A histidine on a helix of bacterial adenylate kinase gives this binding site its character: the ring can both form hydrogen bonds and lie against nonpolar groups, and its neighbours are a similar mix of polar and greasy. The design aimed at it is a 67-residue minibinder. All structures and binding effects described here are computed, with none measured in the lab.

The target sequence: MAQDKIILGFVGLPASGKGTSAEYFQKKYGASTYRFSTMLSDLIKRMYLENNRDNLIKMSEAIRSTFGEDTMAKVMAKDAESDTNNIIVVDGIRRMADIEYLSKLPNFVLIEIFADPHTRYDRITKRSEKSDDKTKTFEQFMEDHKRSTEISIPEVASHATEHIDNNGTTDNLEKNLDEILKKYSNLS

The starting binder: ENKVYSKMFRYKLKEGWLDVWPKEKNGKLYVDYEIFSKEPDMEEVKKYVEKAIKDFKEYVKKLKEAQ

The predicted pose of the binder on its target:
Amino acid sequence: MAQDKIILGFVGLPASGKGTSAEYFQKKYGASTYRFSTMLSDLIKRMYLENNRDNLIKMSEAIRSTFGEDTMAKVMAKDAESDTNNIIVVDGIRRMADIEYLSKLPNFVLIEIFADPHTRYDRITKRSEKSDDKTKTFEQFMEDHKRSTEISIPEVASHATEHIDNNGTTDNLEKNLDEILKKYSNLS
Amino acid sequence: ENKVYSKMFRYKLKEGWLDVWPKEKNGKLYVDYEIFSKEPDMEEVKKYVEKAIKDFKEYVKKLKEAQ
């Protein structure tokens, strides 16, 4: 059972394809999906609070200051480890603290999904659901990397054991994802 | 001949990280870089961009020789 279970963590910059990769495993292989932001939003909803950025920050700070800076990382690793599904996906990894406990699990594989900045920019501008993103210049997009939520992603990615170049097609991404699953699991 | 060659190079800065994206298309070199640092040392960045270009040219040379 433990040898057939795999926990896949995805890290990458916005529009690199990490969300698409998580969705692929969920749809094709029935993977259980976990996100750090979902843990916070679930608590916010359970308390009948507005699910907005300010409350997510307040909830995160309250938990960390009261119960420890590593509390959410411990929860993520325990949830992933106790899930009985053979394939577990962890999304929303942005900091080294996020993988502190996950990386100690023998069946955890950290995967970087990367694409050049022009590829990522083209993907964001084609997503017409966000009108702000549609009107950004490339220079404005490149300035967004100084945001605290993105600045540590390369450090985490430097610890990945797998790296997928997603400058090409969705079919190529899916092929690379299938090969990773085959490499690390007995489920193929 | 009309191939596009590209490779990402990642460097740890004294404070932060740097990704360099050299690309060769139709014999012309294009270089983008992304700085993940609040207060980057631009002399350090320049040094790594130049290193990435040098290493990229060697990478492309090896790929062309393997064809």

The binder meets the target mainly through three strands. On the first, Met8 lies against target Phe114 and Arg10 pairs with target Glu112. On the second, Trp17 rests on target Pro154, Glu155 and Ser158, while Trp21 covers the target from Phe114 to Pro117. The third presents Asp32, Glu34 and Phe36, the latter two meeting that histidine, His145, and Lys38 in the following loop touches target Ile151. Each variant is built on the best design so far, called the baseline, and compared with it.

What happens with Ile35Val, on the binder's third strand? The swap is predicted to be neutral, and the baseline stays. Isoleucine only grazes target His145, and valine only grazes target Lys146, so the missing methyl group probably has little to do at the interface.

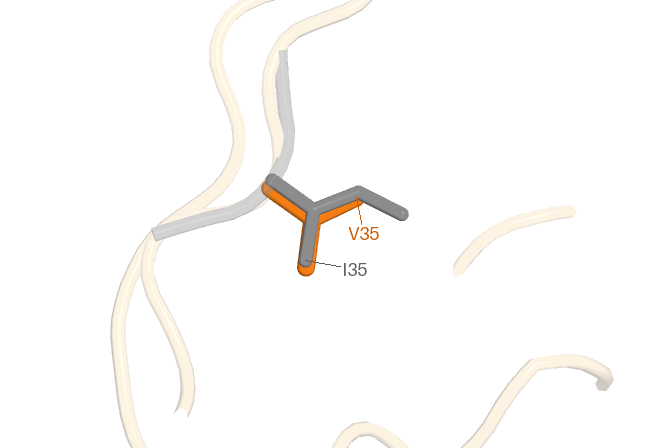
Ile35Val is shown with the old side chain in gray and the new in orange; target residues, blue in close-ups, are too distant to appear here. Each close-up shows one of several predicted models, with close polar atoms joined by dashes; some don't hold up in repeat predictions, and the text doesn't count them.

How do Glu34Asp and Ile35Leu fare together on that strand? This variant ranks worse. Glu34 forms a salt bridge with target Arg120, hydrogen-bonds to His145 and lies against Pro117, Met142 and His145. Aspartate, one carbon shorter, keeps the salt bridge and some contact with His145 but loses the rest. Leu35 brushes His145 just as isoleucine does. The shorter acid looks like the cause, though a paired swap cannot establish that.

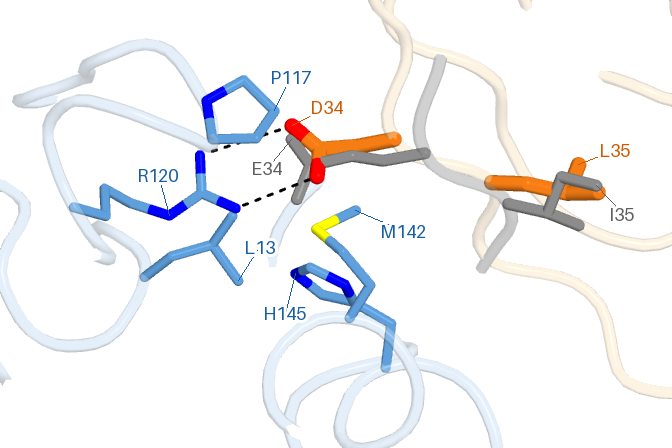
Glu34Asp and Ile35Leu are shown with target Leu13, Pro117, Arg120, Met142 and His145.

And Glu34Asp by itself? It is predicted to bind far worse, and the binder cannot be placed reliably on the target. Since the charge is unchanged, glutamate's reach seems to be what counts. The contacts do not explain why the penalty is milder alongside Ile35Leu.

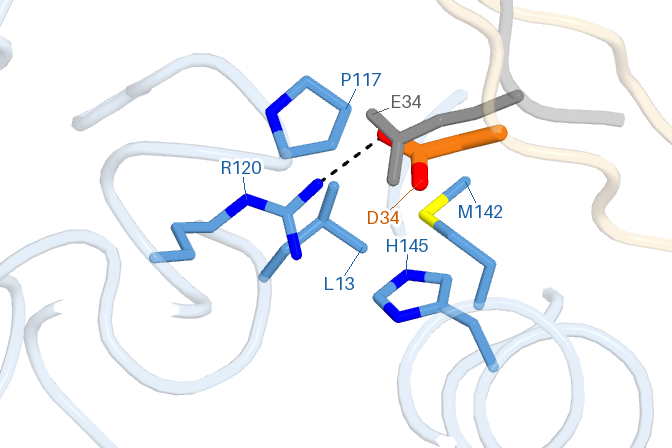
Glu34Asp appears among target Leu13, Pro117, Arg120, Met142 and His145.

What does Arg10Met do on the first strand? The swap is predicted to be strongly deleterious. Arginine makes a salt bridge with target Glu112 and rests against Pro154, whereas the variant has no dependable bound model. Methionine can mimic arginine's nonpolar stem but has no charge, which suggests the ion pair matters.

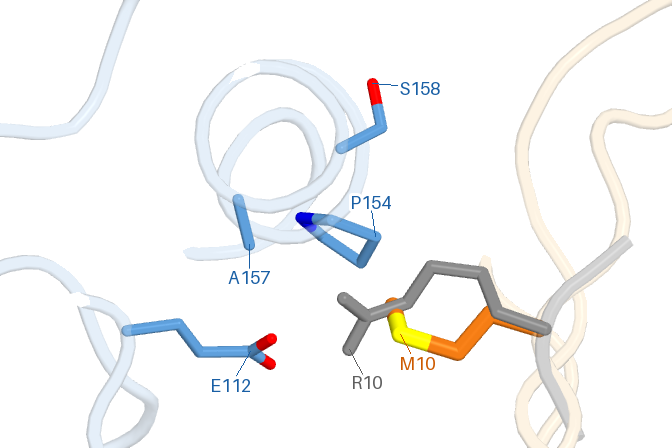
Arg10Met is overlaid on the baseline pose, beside target Glu112, Pro154, Ala157 and Ser158.

What about a polar residue there, with Arg10Asn? This variant also ranks far worse, again without a trustworthy placement. Asparagine can form hydrogen bonds, but it is short and uncharged, so it plausibly replaces neither the pairing with target Glu112 nor the contact with Pro154. Arg10 stays.

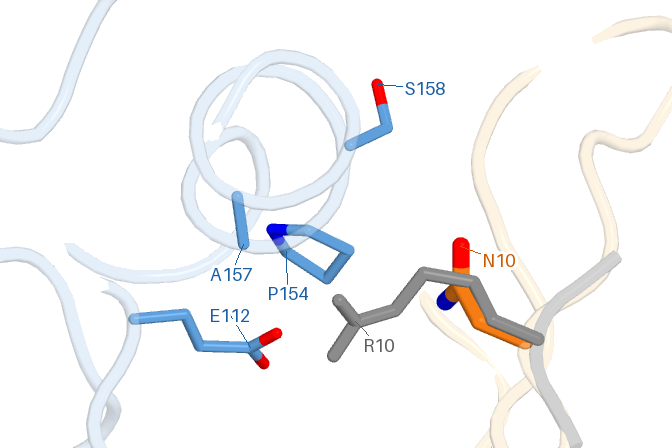
Arg10Asn is overlaid on the baseline pose, beside target Glu112, Pro154, Ala157 and Ser158.

How does the third strand respond to Phe36Ile? Predicted binding is far worse. The phenylalanine ring sits in a largely nonpolar patch made of target Leu13, His145, Ile151 and Pro154, and with isoleucine no reliable complex emerges. Hydrophobicity alone appears insufficient: a smaller side chain that branches next to the backbone probably cannot cover the same ground as a flat ring.

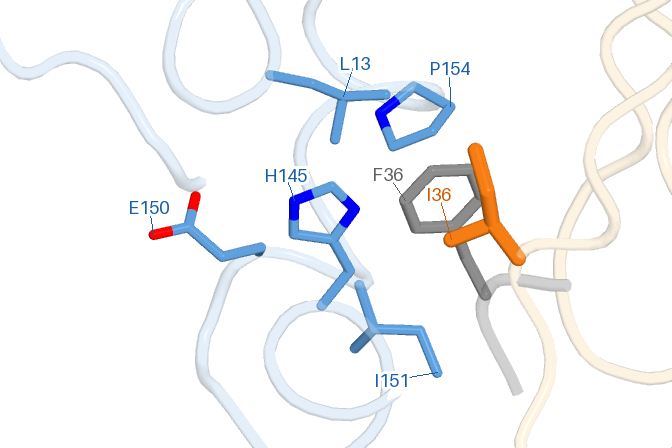
Phe36Ile is drawn with target Leu13, His145, Glu150, Ile151 and Pro154.

Where does Phe36Leu land? It ranks worse than the baseline, though less severely than the isoleucine variant. Leucine still reaches target Leu13, His145 and Pro154, perhaps because it branches at the same carbon as phenylalanine, but it misses Ile151. The effect also spreads: binder Trp17 loses target Ser158, and binder Glu34 no longer lies snugly against His145.

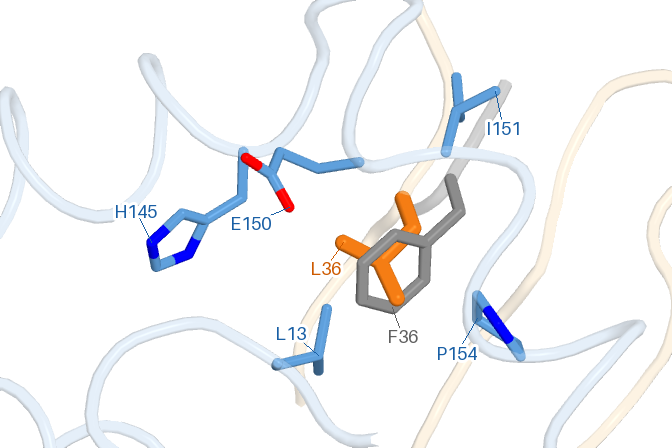
Phe36Leu is drawn with target Leu13, His145, Glu150, Ile151 and Pro154.

What comes of pairing Lys3Pro, in a binder loop, with Lys54Glu, in its helix? The pair is predicted to be beneficial and becomes the new baseline. Neither position has a lasting contact with the target before or after, so the contacts offer no explanation. Proline might stiffen the loop, or the lower net charge might help, but neither swap can be credited individually.

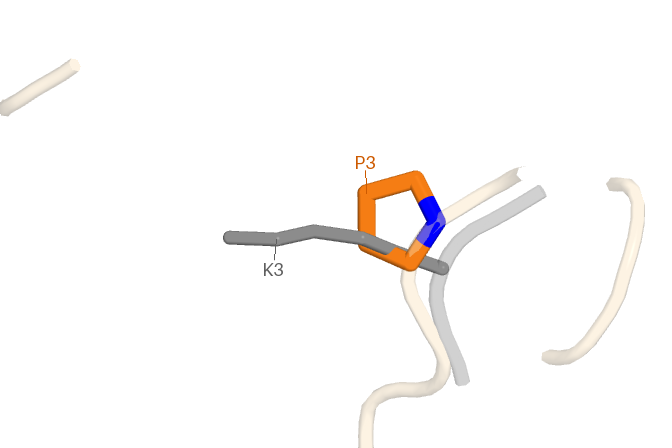
Lys3Pro is shown with no target residue near enough to draw.

On this new baseline, what is the effect of Phe36Lys? The variant ranks far worse and gives no credible bound arrangement. Lysine is long but narrow and flexible, and it would bring a charge to the patch around target Leu13 and Ile151, likely a poor substitute for the ring.

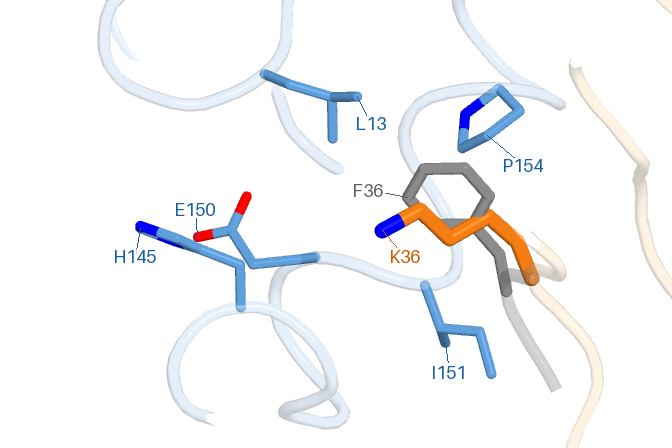
Phe36Lys appears beside target Leu13, His145, Glu150, Ile151 and Pro154.

What if the swap is Phe36Ala? It is predicted to be strongly deleterious, and the binder's position becomes uncertain. A lone methyl group can hardly span target Leu13, His145, Ile151 and Pro154, so most of the ring's packing is presumably lost.

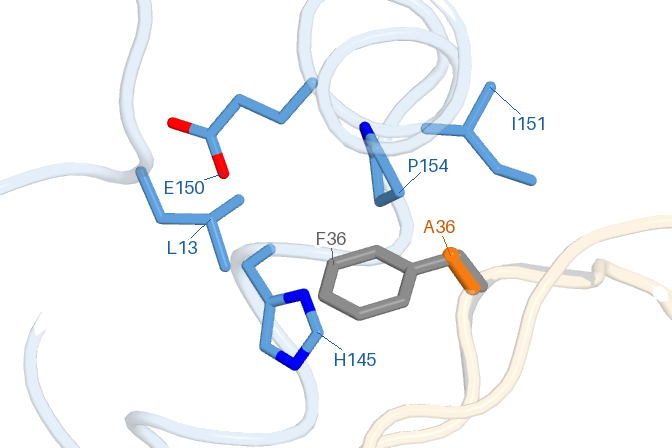
Phe36Ala appears beside target Leu13, His145, Glu150, Ile151 and Pro154.

How about Phe36Val? This one too is predicted to bind far worse, with no reliable model of its contacts. Valine generally suits a strand, but it has isoleucine's early branch and even less reach. Suiting the backbone apparently does not compensate for leaving the target's patch uncovered.

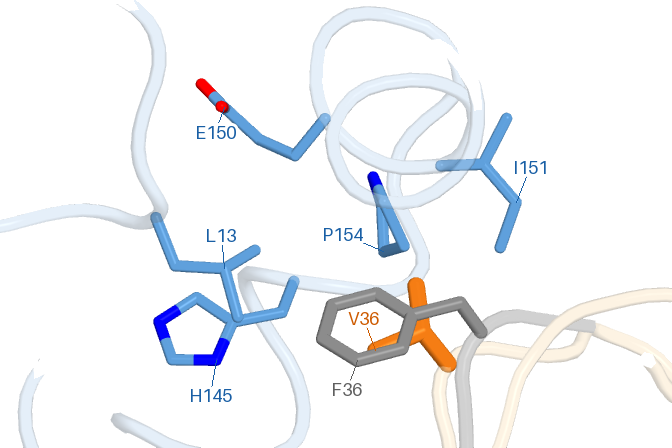
Phe36Val appears beside target Leu13, His145, Glu150, Ile151 and Pro154.

How does Glu34Asp behave now that the binder carries Pro3 and Glu54? It again ranks far worse, although this time there is a complex to inspect. Aspartate retains the salt bridge to target Arg120, the hydrogen bond to His145 and the contact with Met142, but gives up glutamate's packing against Pro117 and His145. With the polar links intact, the result suggests that glutamate's extra carbon matters for close fit.

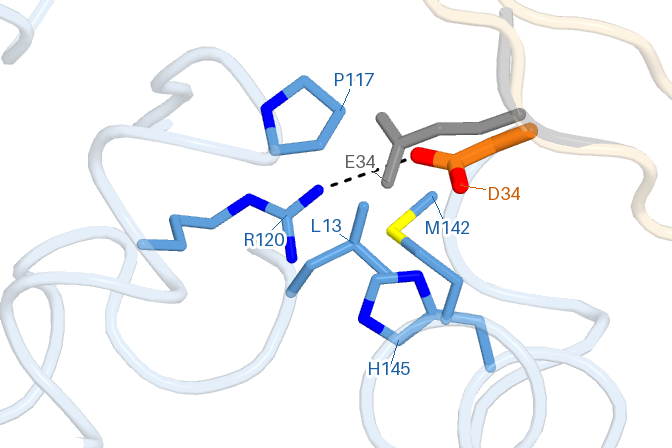
Glu34Asp is shown with target Leu13, Pro117, Arg120, Met142 and His145.

What follows from combining Trp21Val on the second strand with Phe36Trp on the third? The combination is predicted to be strongly deleterious, leaving no convincing placement. Valine is unlikely to cover target Phe114, Ala115, Asp116 and Pro117 as Trp21 does, and a tryptophan at binder position 36 may crowd the patch that holds phenylalanine. Either swap, or both, could be responsible.

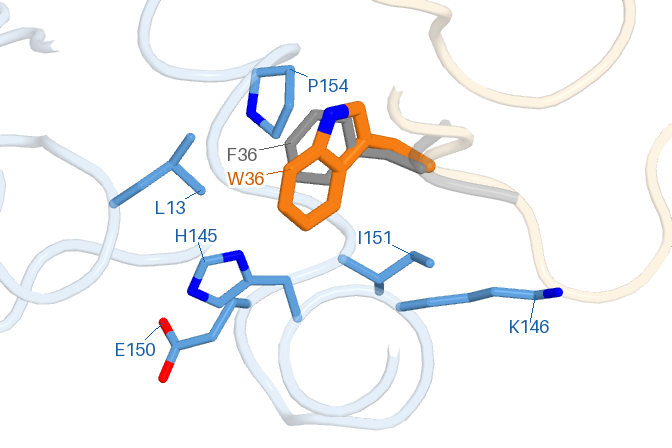
Phe36Trp is drawn with target Leu13, His145, Lys146, Glu150, Ile151 and Pro154.

What does Met8Arg do on the first strand? It is predicted to bind better, and the swap joins the baseline. Met8, which lies against target Phe114 in the starting model, only skims Glu112 in the design carrying Pro3 and Glu54. Arginine forms a salt bridge with Glu112 and also rests on Phe114. The gain plausibly comes from one side chain serving both neighbours, with a charged tip for the acid and a long stem for the ring.

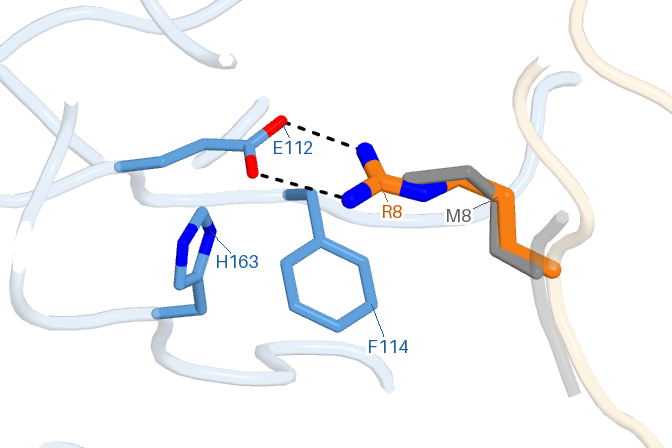
Met8Arg is shown with target Glu112, Phe114 and His163.

How do Asp32Glu and Glu34Gln work together on the third strand? The variant ranks worse. Glu32 keeps aspartate's hydrogen bond to target His118 and adds packing against His118 and Phe138. Gln34 still touches target Pro117 and Met142, but it trades the Arg120 salt bridge for a hydrogen bond and lets go of His145. Binder Lys38 also loses target Ile151. These losses may outweigh the added contacts, though the two swaps are not tested separately.

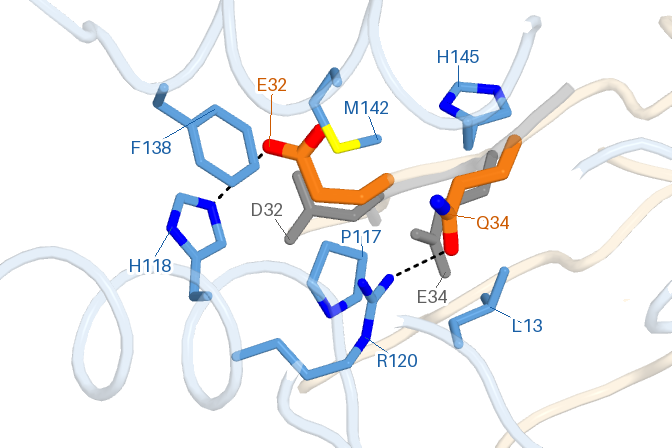
Asp32Glu and Glu34Gln are drawn with target residues including His118, Arg120, Phe138 and His145.

What happens when Ile35Val is joined by Leu63Ala, in the binder's helix? The pair is predicted to be neutral, so the baseline is unchanged. Binder position 35 only brushes target His145 with either side chain, and position 63 has no persistent target contact, consistent with both lying outside the working interface.

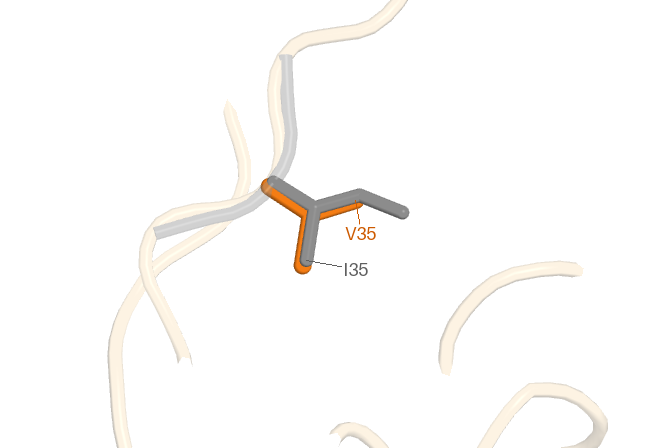
Ile35Val is shown with no target residue within drawing distance.

The best design overall carries Lys3Pro, Met8Arg and Lys54Glu. It ranks far better than the start, and its interface is predicted with confidence.

Its sequence: ENPVYSKRFRYKLKEGWLDVWPKEKNGKLYVDYEIFSKEPDMEEVKKYVEKAIEDFKEYVKKLKEAQ

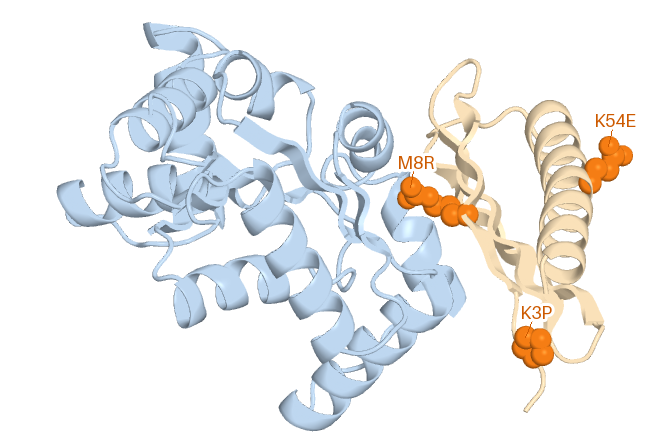
The final complex shows the target in pale blue and the binder in pale orange, with the side chains from Lys3Pro, Met8Arg and Lys54Glu as orange spheres.

For this target, the predictions favor aromatic side chains on the nonpolar patches and long charged ones that reach their partners. Binder position 36 wants phenylalanine against target Leu13, His145, Ile151 and Pro154. Position 34 wants glutamate, with the charge for target Arg120 and the length to fit against Pro117, Met142 and His145. Positions 8 and 10 favor arginines, both paired with target Glu112. Binder Trp17, Trp21, Asp32 and Lys38 complete the modelled interface, though none is varied alone.

The predictions argue against aliphatic residues or lysine at position 36, a shorter acid at 34, and methionine or asparagine at 10. They also disfavor Trp21Val with Phe36Trp, and Asp32Glu with Glu34Gln. Away from the main contacts there is more freedom: valine is tolerated at 35, and Pro3 and Glu54 are favored as a pair.